Changing a minibinder against a bacterial killer protein

The target is the bacterial plasmid maintenance system killer protein.

Target sequence: MIKNFKDKETERLFKTGISKKLPSHIIKTAIRKLDMLDAAYEIKDLEIPPGNRLERLKGNLKEYYSIRINDQYRIIFKFEQGNAYDVQIIDYHK

Starting binder sequence: MTKEEFDEVLEEFAEKYPSYRKLVDALKRAYREYGGKGALRAVFSLVDPELREEFVSLFVLFLKKRFGDEAEEKIALFRELLQ

In silico complex, binder last:
Amino acid sequence: MIKNFKDKETERLFKTGISKKLPSHIIKTAIRKLDMLDAAYEIKDLEIPPGNRLERLKGNLKEYYSIRINDQYRIIFKFEQGNAYDVQIIDYHK
Amino acid sequence: MTKEEFDEVLEEFAEKYPSYRKLVDALKRAYREYGGKGALRAVFSLVDPELREEFVSLFVLFLKKRFGDEAEEKIALFRELLQ
Repeated sequence: MIKNFKDKETERLFKTGISKKLPSHIIKTAIRKLDMLDAAYEIKDLEIPPGNRLERLKGNLKEYYSIRINDQYRIIFKFEQGNAYDVQIIDYHK
Repeated sequence: MTKEEFDEVLEEFAEKYPSYRKLVDALKRAYREYGGKGALRAVFSLVDPELREEFVSLFVLFLKKRFGDEAEEKIALFRELLQ
């Protein structure tokens, strides 16, 4: 279950389905990925589908996991005991 | 899982996860009209593979929450319908 968000725009999107600041082309996918994150019982539930490309981040973000929205955007979060914290959609251009 | 139970569970899922409403409605119609795993597979062949994988993953988690200890049986029956 998602317990809190790092930023207001990610929170607004999850709670209302609407975002003025996020790119319109990622909105539907972002909602679906947030729903998956909210439904997860454990981190391994997010390994499926493989397109999530679940990974643990490194360096200053080593407490965070990420799942993919598309080639440019990811959701990052902390995950403990079935709950997600500090959930944020970020621009992760590679 | 009975035809009626499958229909009810799919409707509950679509009410909780509106992003999948169109897919759920197509699956319900196909299962009602043709009653077999070929019908569901035909609907899934028209869906983007990643969306299909997301749906299956989320629906499995939904079944686990909905049925508790009985969920593994329901999941197995659902997976058979996808073949």

All structures and binding effects described here are computed predictions, and none is an experimental finding.

1. There is reason to expect that p.Glu70Arg makes binding to the target neither stronger nor weaker. The change reverses a charge in binder helix 5, but neither side chain keeps up a contact with the target, which probably explains the indifference. The starting design remains the template, the best design so far, on which each new candidate is built.

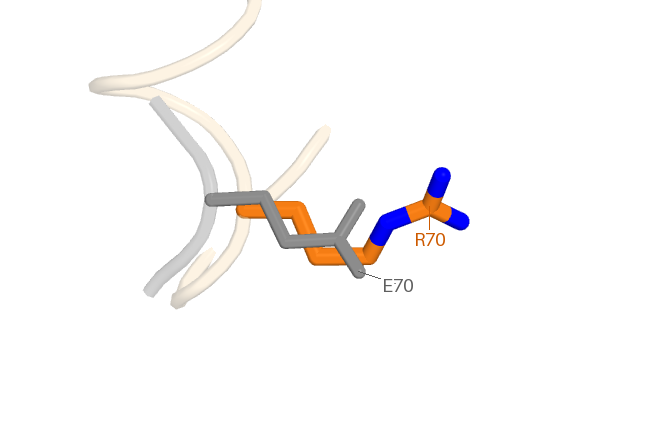
The change p.Glu70Arg, with the old side chain gray and the new one orange; target residues, blue in the close-ups, are too distant to appear here. Here and below, any dashes link polar atoms that lie close in one sampled model; the text counts only contacts that most of the models share.

2. With p.Leu61Ile + p.Lys65Tyr applied, binding is presumably reduced. In binder helix 4, Leu61 lies against the target's Ala39, Tyr41 and Asp45, and the backbone of Lys65 hydrogen-bonds to Tyr41. Ile61 loses Tyr41, and Tyr65 only grazes it. A looser hold on this aromatic residue may be the cost, though the two changes cannot be separated. Neither is kept.

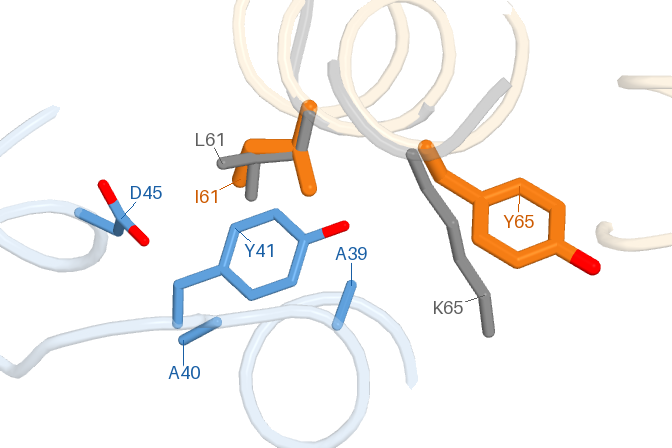
The changes p.Leu61Ile + p.Lys65Tyr beside target Ala39, Ala40, Tyr41 and Asp45.

3. Once p.Ser19Leu is introduced, the predicted interaction with the target persists essentially unaltered. Ser19, in binder helix 2, touches only the target's Arg32, while the larger leucine also reaches Lys28 and Ile31. Touching more residues evidently need not improve a design, and the template keeps serine.

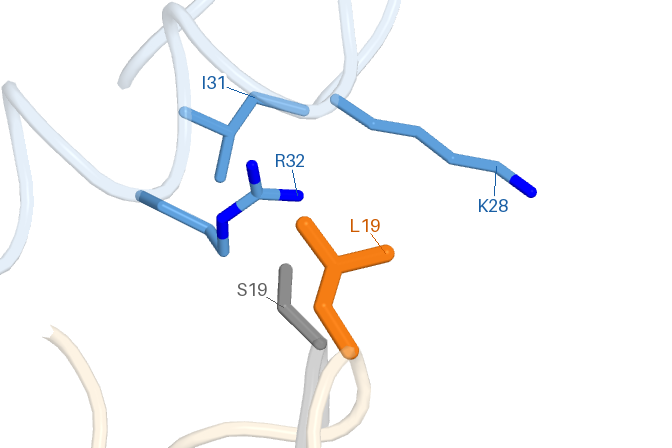
The change p.Ser19Leu with target Lys28, Ile31 and Arg32.

4. There is reason to expect that p.Leu51Pro makes binding weaker. Both residues rest against the target's Arg32 from binder helix 4. Elsewhere, the binder's Ser19 loses Arg32 and its Glu54 gains packing against target Lys33. Proline restricts the backbone and lacks an amide hydrogen, so it may shift how the helix sits. The change is dropped.

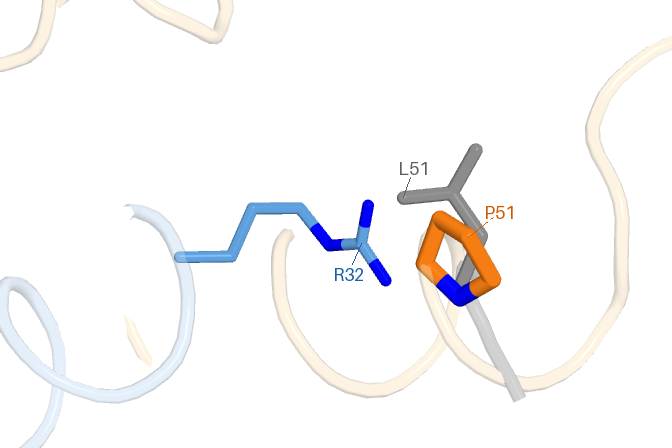
The change p.Leu51Pro next to target Arg32.

5. With p.Ser19Ile applied, binding is presumably enhanced. Isoleucine extends serine's contact with target Arg32 to Lys28 and Ile31, although the binder's Ser57 loses a hydrogen bond to the backbone of target Ile48. Ile31 and the carbon stems of lysine and arginine suit a hydrophobic partner. Leucine reaches the same residues without benefit, so the difference may lie in isoleucine's branching close to the backbone. This candidate becomes the template.

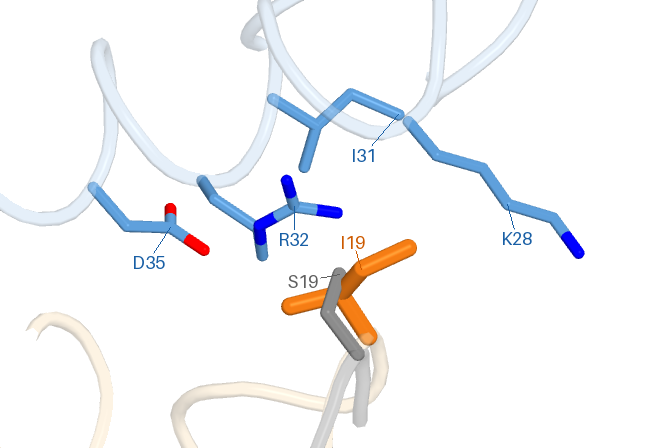
The change p.Ser19Ile among target Lys28, Ile31, Arg32 and Asp35.

6. Once p.Glu50Asp + p.Ser57Ala + p.Glu70Arg is introduced, the modelled interaction strengthens. In binder helix 4, shortening Glu50 gives up a salt bridge with target Lys33, while Ala57 lies against target Ile48 as serine does. Arg70 stays clear of the target. Alanine favors helices and removes a hydroxyl that no longer bonds to Ile48, a plausible advantage, but no single change can be credited. All three enter the template.

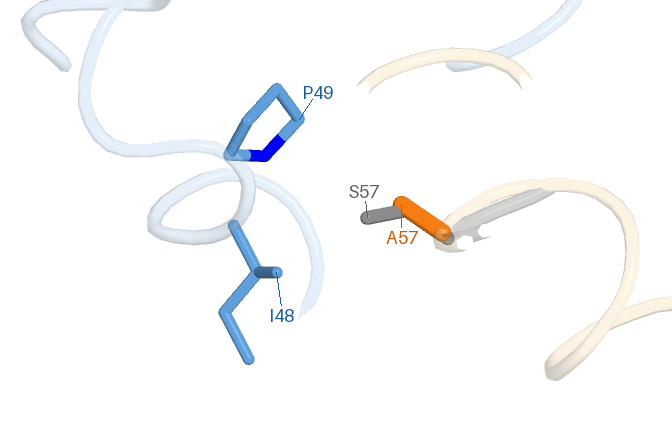
The change p.Ser57Ala near target Ile48 and Pro49.

7. There is reason to expect that p.Tyr17Asn + p.Glu53Met makes binding much weaker. Tyr17, in a binder loop, leans on the target's Asp35, which the smaller asparagine hardly reaches. In helix 4, Met53 keeps glutamate's contact with target Pro49 and adds Pro50. Losing the broad aromatic ring seems the likelier cause, though methionine may contribute. The template stands.

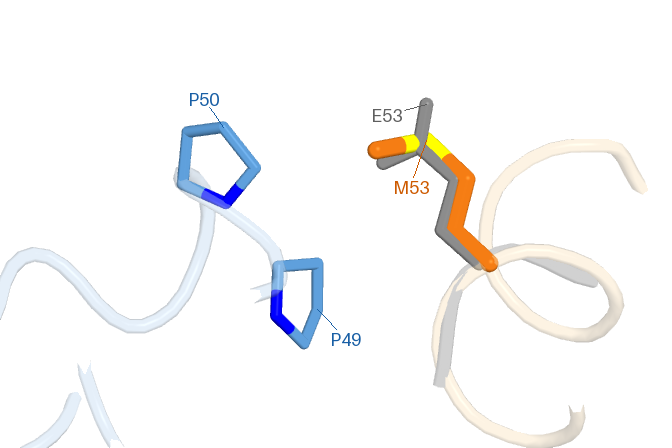
The change p.Glu53Met beside target Pro49 and Pro50.

8. With p.Leu58Glu + p.Leu61Ile applied, binding is presumably greatly reduced. The candidate has no reliably predicted placement, so its contacts cannot be read. In the template, Leu58 of helix 4 sits against target Asp35, and Leu61 against Ala39, Tyr41 and Asp45. Glutamate at 58 would trade a nonpolar surface for a negative charge beside another negative charge. That could be the problem, although Ile61 may share the responsibility. Both are discarded.

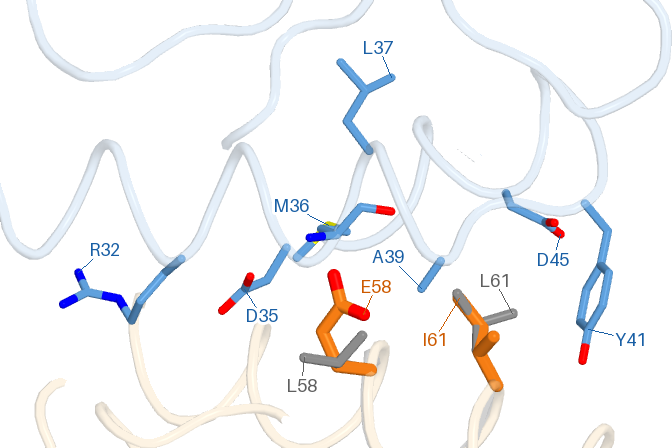
The changes p.Leu58Glu + p.Leu61Ile laid onto the template's pose, with target residues including Asp35, Met36, Ala39, Tyr41 and Asp45.

9. Once p.Glu54Asn + p.Ala57Phe is introduced, the predicted interaction weakens sharply. Glu54, in binder helix 4, forms salt bridges with the target's Arg32 and Lys33, whereas neutral asparagine retains only a contact with Met36. Phe57 leaves target Ile48 for Met36, Asp45 and Pro49. The binder's Asp50 picks up Lys33, but its Leu61 loses Asp45 and its Lys65 loses the bond to Tyr41. Lost charge pairing and added bulk may together displace the helix, and neither change is kept.

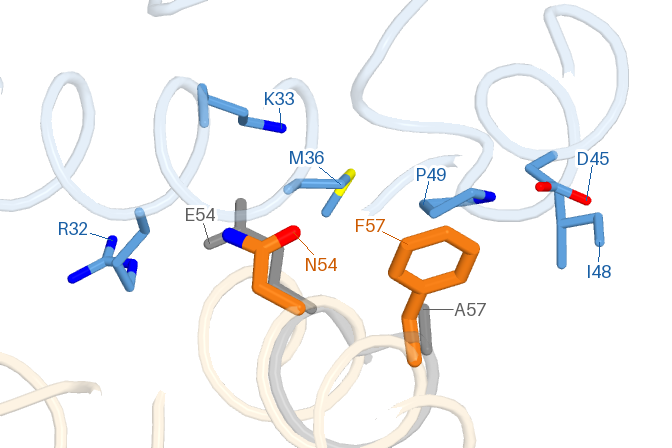
The changes p.Glu54Asn + p.Ala57Phe with target Arg32, Lys33, Met36, Asp45, Ile48 and Pro49.

10. There is reason to expect that p.Lys22Glu + p.Glu54Asp makes binding stronger. Asp54 preserves the salt bridges to target Arg32 and Lys33 and the packing against Lys33 and Met36, and it now nestles against Arg32 too. The shorter acid may hold these basic residues more snugly. Position 22, in binder helix 2, has no lasting target contact with either residue, but an indirect effect of its charge cannot be excluded. Both changes join the template.

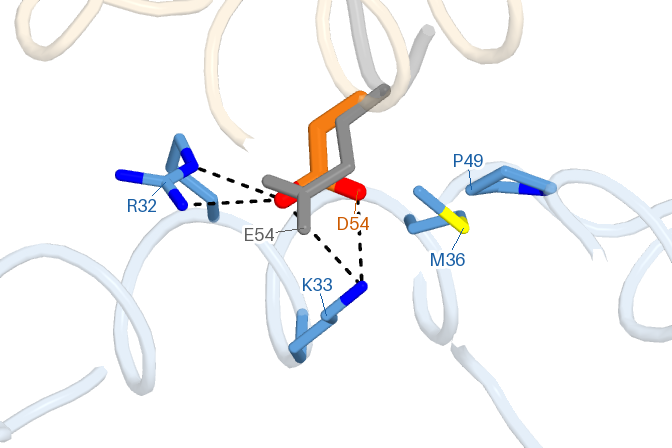
The change p.Glu54Asp among target Arg32, Lys33, Met36 and Pro49.

11. With p.Leu82Glu applied, binding is presumably maintained. This position lies near the binder's C-terminus in helix 5, and neither residue engages the target. The added charge has no apparent partner there, and the template keeps leucine.

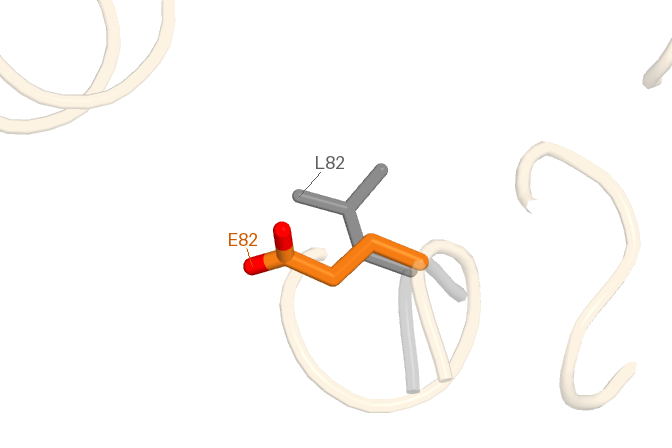
The change p.Leu82Glu, with no target residue near enough to be drawn.

12. Once p.Leu51Trp is introduced, the modelled interaction stays about the same. Tryptophan keeps leucine's contact with target Arg32 and extends to Lys28. Aromatic rings can pair well with basic side chains, but here the ring brings no clear gain. The position appears to have room for bulk without needing it, so Leu51 stays.

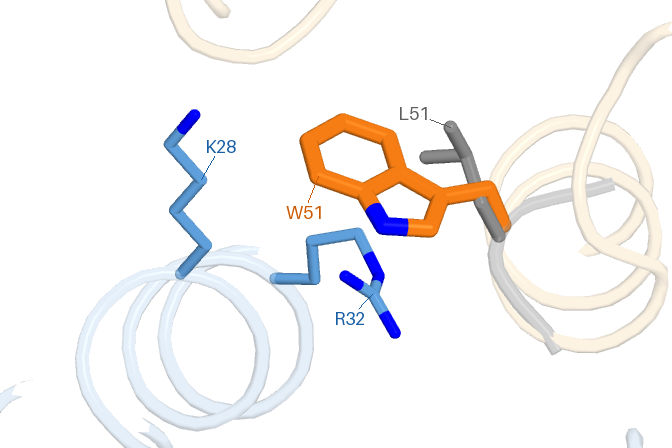
The change p.Leu51Trp beside target Lys28 and Arg32.

13. There is reason to expect that p.Asp54Ser makes binding weaker. Serine still touches target Arg32, but it loses both salt bridges and the packing against Lys33 and Met36. The binder's Leu58 gains a contact with Met36, which does not make up the loss. Because this change comes alone, it is good evidence for the value of an acid at 54. The template keeps aspartate.

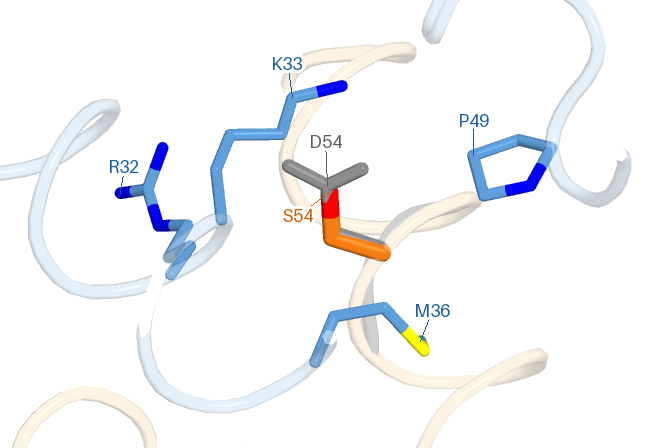
The change p.Asp54Ser with target Arg32, Lys33, Met36 and Pro49.

14. With p.Ile19Pro + p.Ala57Pro + p.Leu58Met applied, binding is presumably reduced. Pro19 retains target Ile31 and Arg32 but loses Lys28. Pro57 still meets Ile48, and Met58 adds Met36 and Ala39 to leucine's contact with Asp35. Both prolines fall in binder helices, where backbone strain could outweigh methionine's wider reach, though the individual effects are unresolved. None is carried forward.

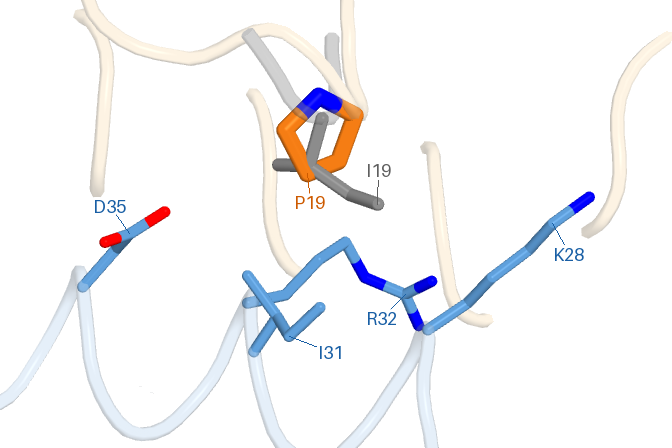
The change p.Ile19Pro near target Lys28, Ile31, Arg32 and Asp35.

15. Once p.Ile19Arg is introduced, the predicted interaction weakens. Arginine keeps target Ile31, forms a salt bridge with Asp35 and hydrogen-bonds to the backbone of Phe14, but it gives up isoleucine's packing against Lys28 and Arg32. New polar bonds must repay the cost of shedding water and immobilizing a long side chain, and these apparently do not replace the compact hydrophobic fit. Ile19 remains in the template.

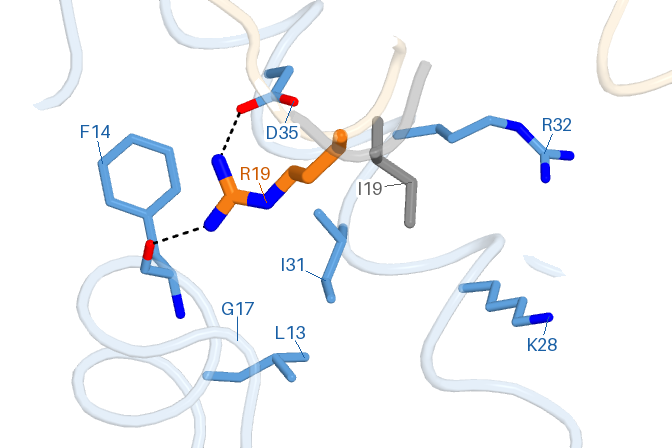
The change p.Ile19Arg with target residues including Phe14, Lys28, Ile31, Arg32 and Asp35.

16. There is reason to expect that p.Asp54Asn + p.Ala57Lys + p.Leu61Ile makes binding far weaker. Asn54 still touches target Arg32, Lys33 and Met36, but a hydrogen bond to Lys33 replaces its salt bridges. Lys57 spreads beyond Ile48 to Met36, Pro49 and Asp45, forming a salt bridge with Asp45 and bonding to its backbone, while Ile61 keeps only Ala39. The missing charge at 54 fits the serine result, and crowding at 57 may add to the damage. The template is unchanged.

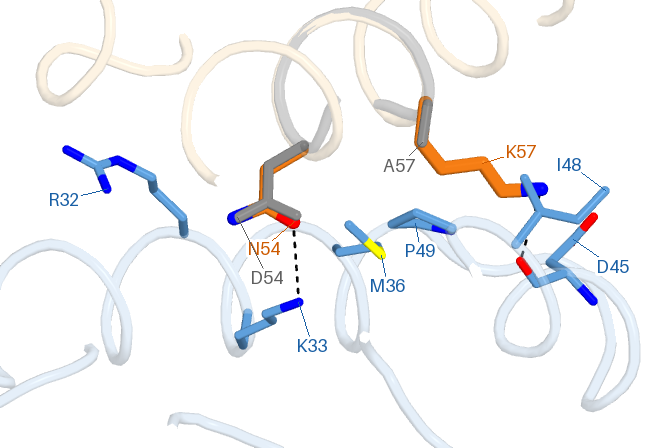
The changes p.Asp54Asn + p.Ala57Lys among target Arg32, Lys33, Met36, Asp45, Ile48 and Pro49.

17. With p.Glu53Gln + p.Leu61Asn applied, binding is presumably maintained. Gln53 lies against target Pro49 as glutamate does, suggesting that this contact needs no charge. Asn61 loses target Asp45 and only brushes Ala39, while the binder's Lys65 gains a hydrogen bond to the Ala39 backbone. That bond may compensate, or leucine's packing may matter less than it appears to. Neither change is adopted.

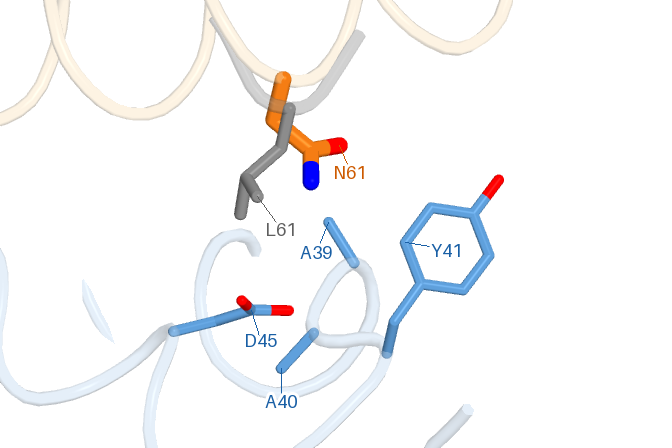
The change p.Leu61Asn beside target Ala39, Ala40, Tyr41 and Asp45.

18. Once p.Tyr17Leu + p.Asp54Phe + p.Leu61Ala is introduced, the modelled interaction weakens drastically. No trustworthy arrangement of the complex emerges, so only the template's contacts can guide an explanation. The changes remove the ring against target Asp35, the acid between Arg32 and Lys33, and most of the side chain facing Ala39 and Asp45. Losing Asp54 is a likely contributor, given the other candidates at that position. All three are discarded.

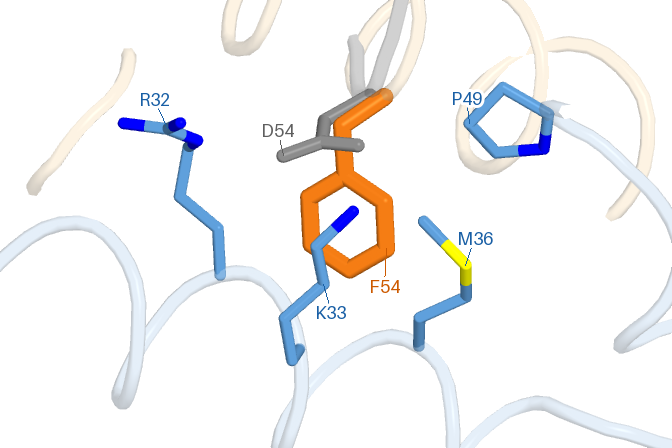
The change p.Asp54Phe laid onto the template's pose, with target Arg32, Lys33, Met36 and Pro49.

19. There is reason to expect that p.Asp50Glu + p.Leu51Ile makes binding neither stronger nor weaker. Asp50 only skims target Arg32, while the longer glutamate forms a salt bridge with target Arg68. Ile51 rests on Arg32 just as leucine does. The new bridge brings no evident net gain, perhaps because pairing at the edge of an interface competes with water. The template is retained.

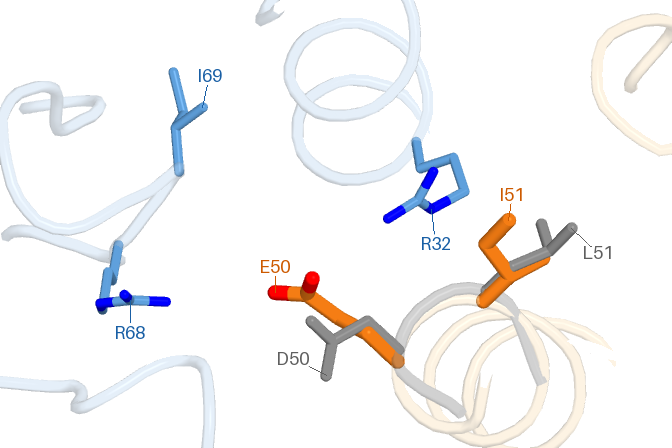
The changes p.Asp50Glu + p.Leu51Ile with target Arg32, Arg68 and Ile69.

The best design overall is candidate 10, which carries p.Ser19Ile + p.Lys22Glu + p.Glu50Asp + p.Glu54Asp + p.Ser57Ala + p.Glu70Arg. It is predicted to bind far better than the starting design, and its interface is modelled with confidence.

Final binder sequence: MTKEEFDEVLEEFAEKYPIYRELVDALKRAYREYGGKGALRAVFSLVDPDLREDFVALFVLFLKKRFGDRAEEKIALFRELLQ

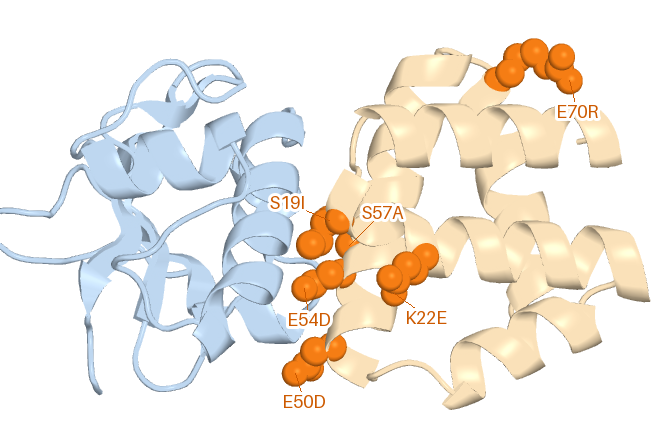
The whole final complex, with the target pale blue, the binder pale orange and the side chains that differ from the start shown as orange spheres.

The predictions favor a binder that grips the target's helical stretch from Lys28 to Ala39 and extends to Asp45, Ile48 and Pro49. Target Arg32 is the focus, surrounded by the binder's Ile19, Tyr20, Leu51 and Asp54. The clearest preferences are an acid at binder position 54, pairing with Arg32 and Lys33, and isoleucine at 19, against Lys28, Ile31 and Arg32. Aspartate is the acid in the best design, although its advantage over glutamate is not isolated.

With less certainty, since these positions change only in combinations, the predictions favor a small residue at binder position 57 facing target Ile48, and Tyr17 and Leu58 against target Asp35. Binder position 51 accepts several hydrophobic side chains, and positions 50 and 53 appear fairly tolerant. Position 61 accepts asparagine in one pairing, yet every candidate with isoleucine there fares worse, always alongside other changes.

The changes to avoid, by these predictions, are neutralizing position 54, placing arginine at 19 and putting proline into the contacting helices, and probably also adding bulk at 57, placing an acid at 58 or removing the ring at 17. Extra contacts and salt bridges do not by themselves improve predicted binding to this target.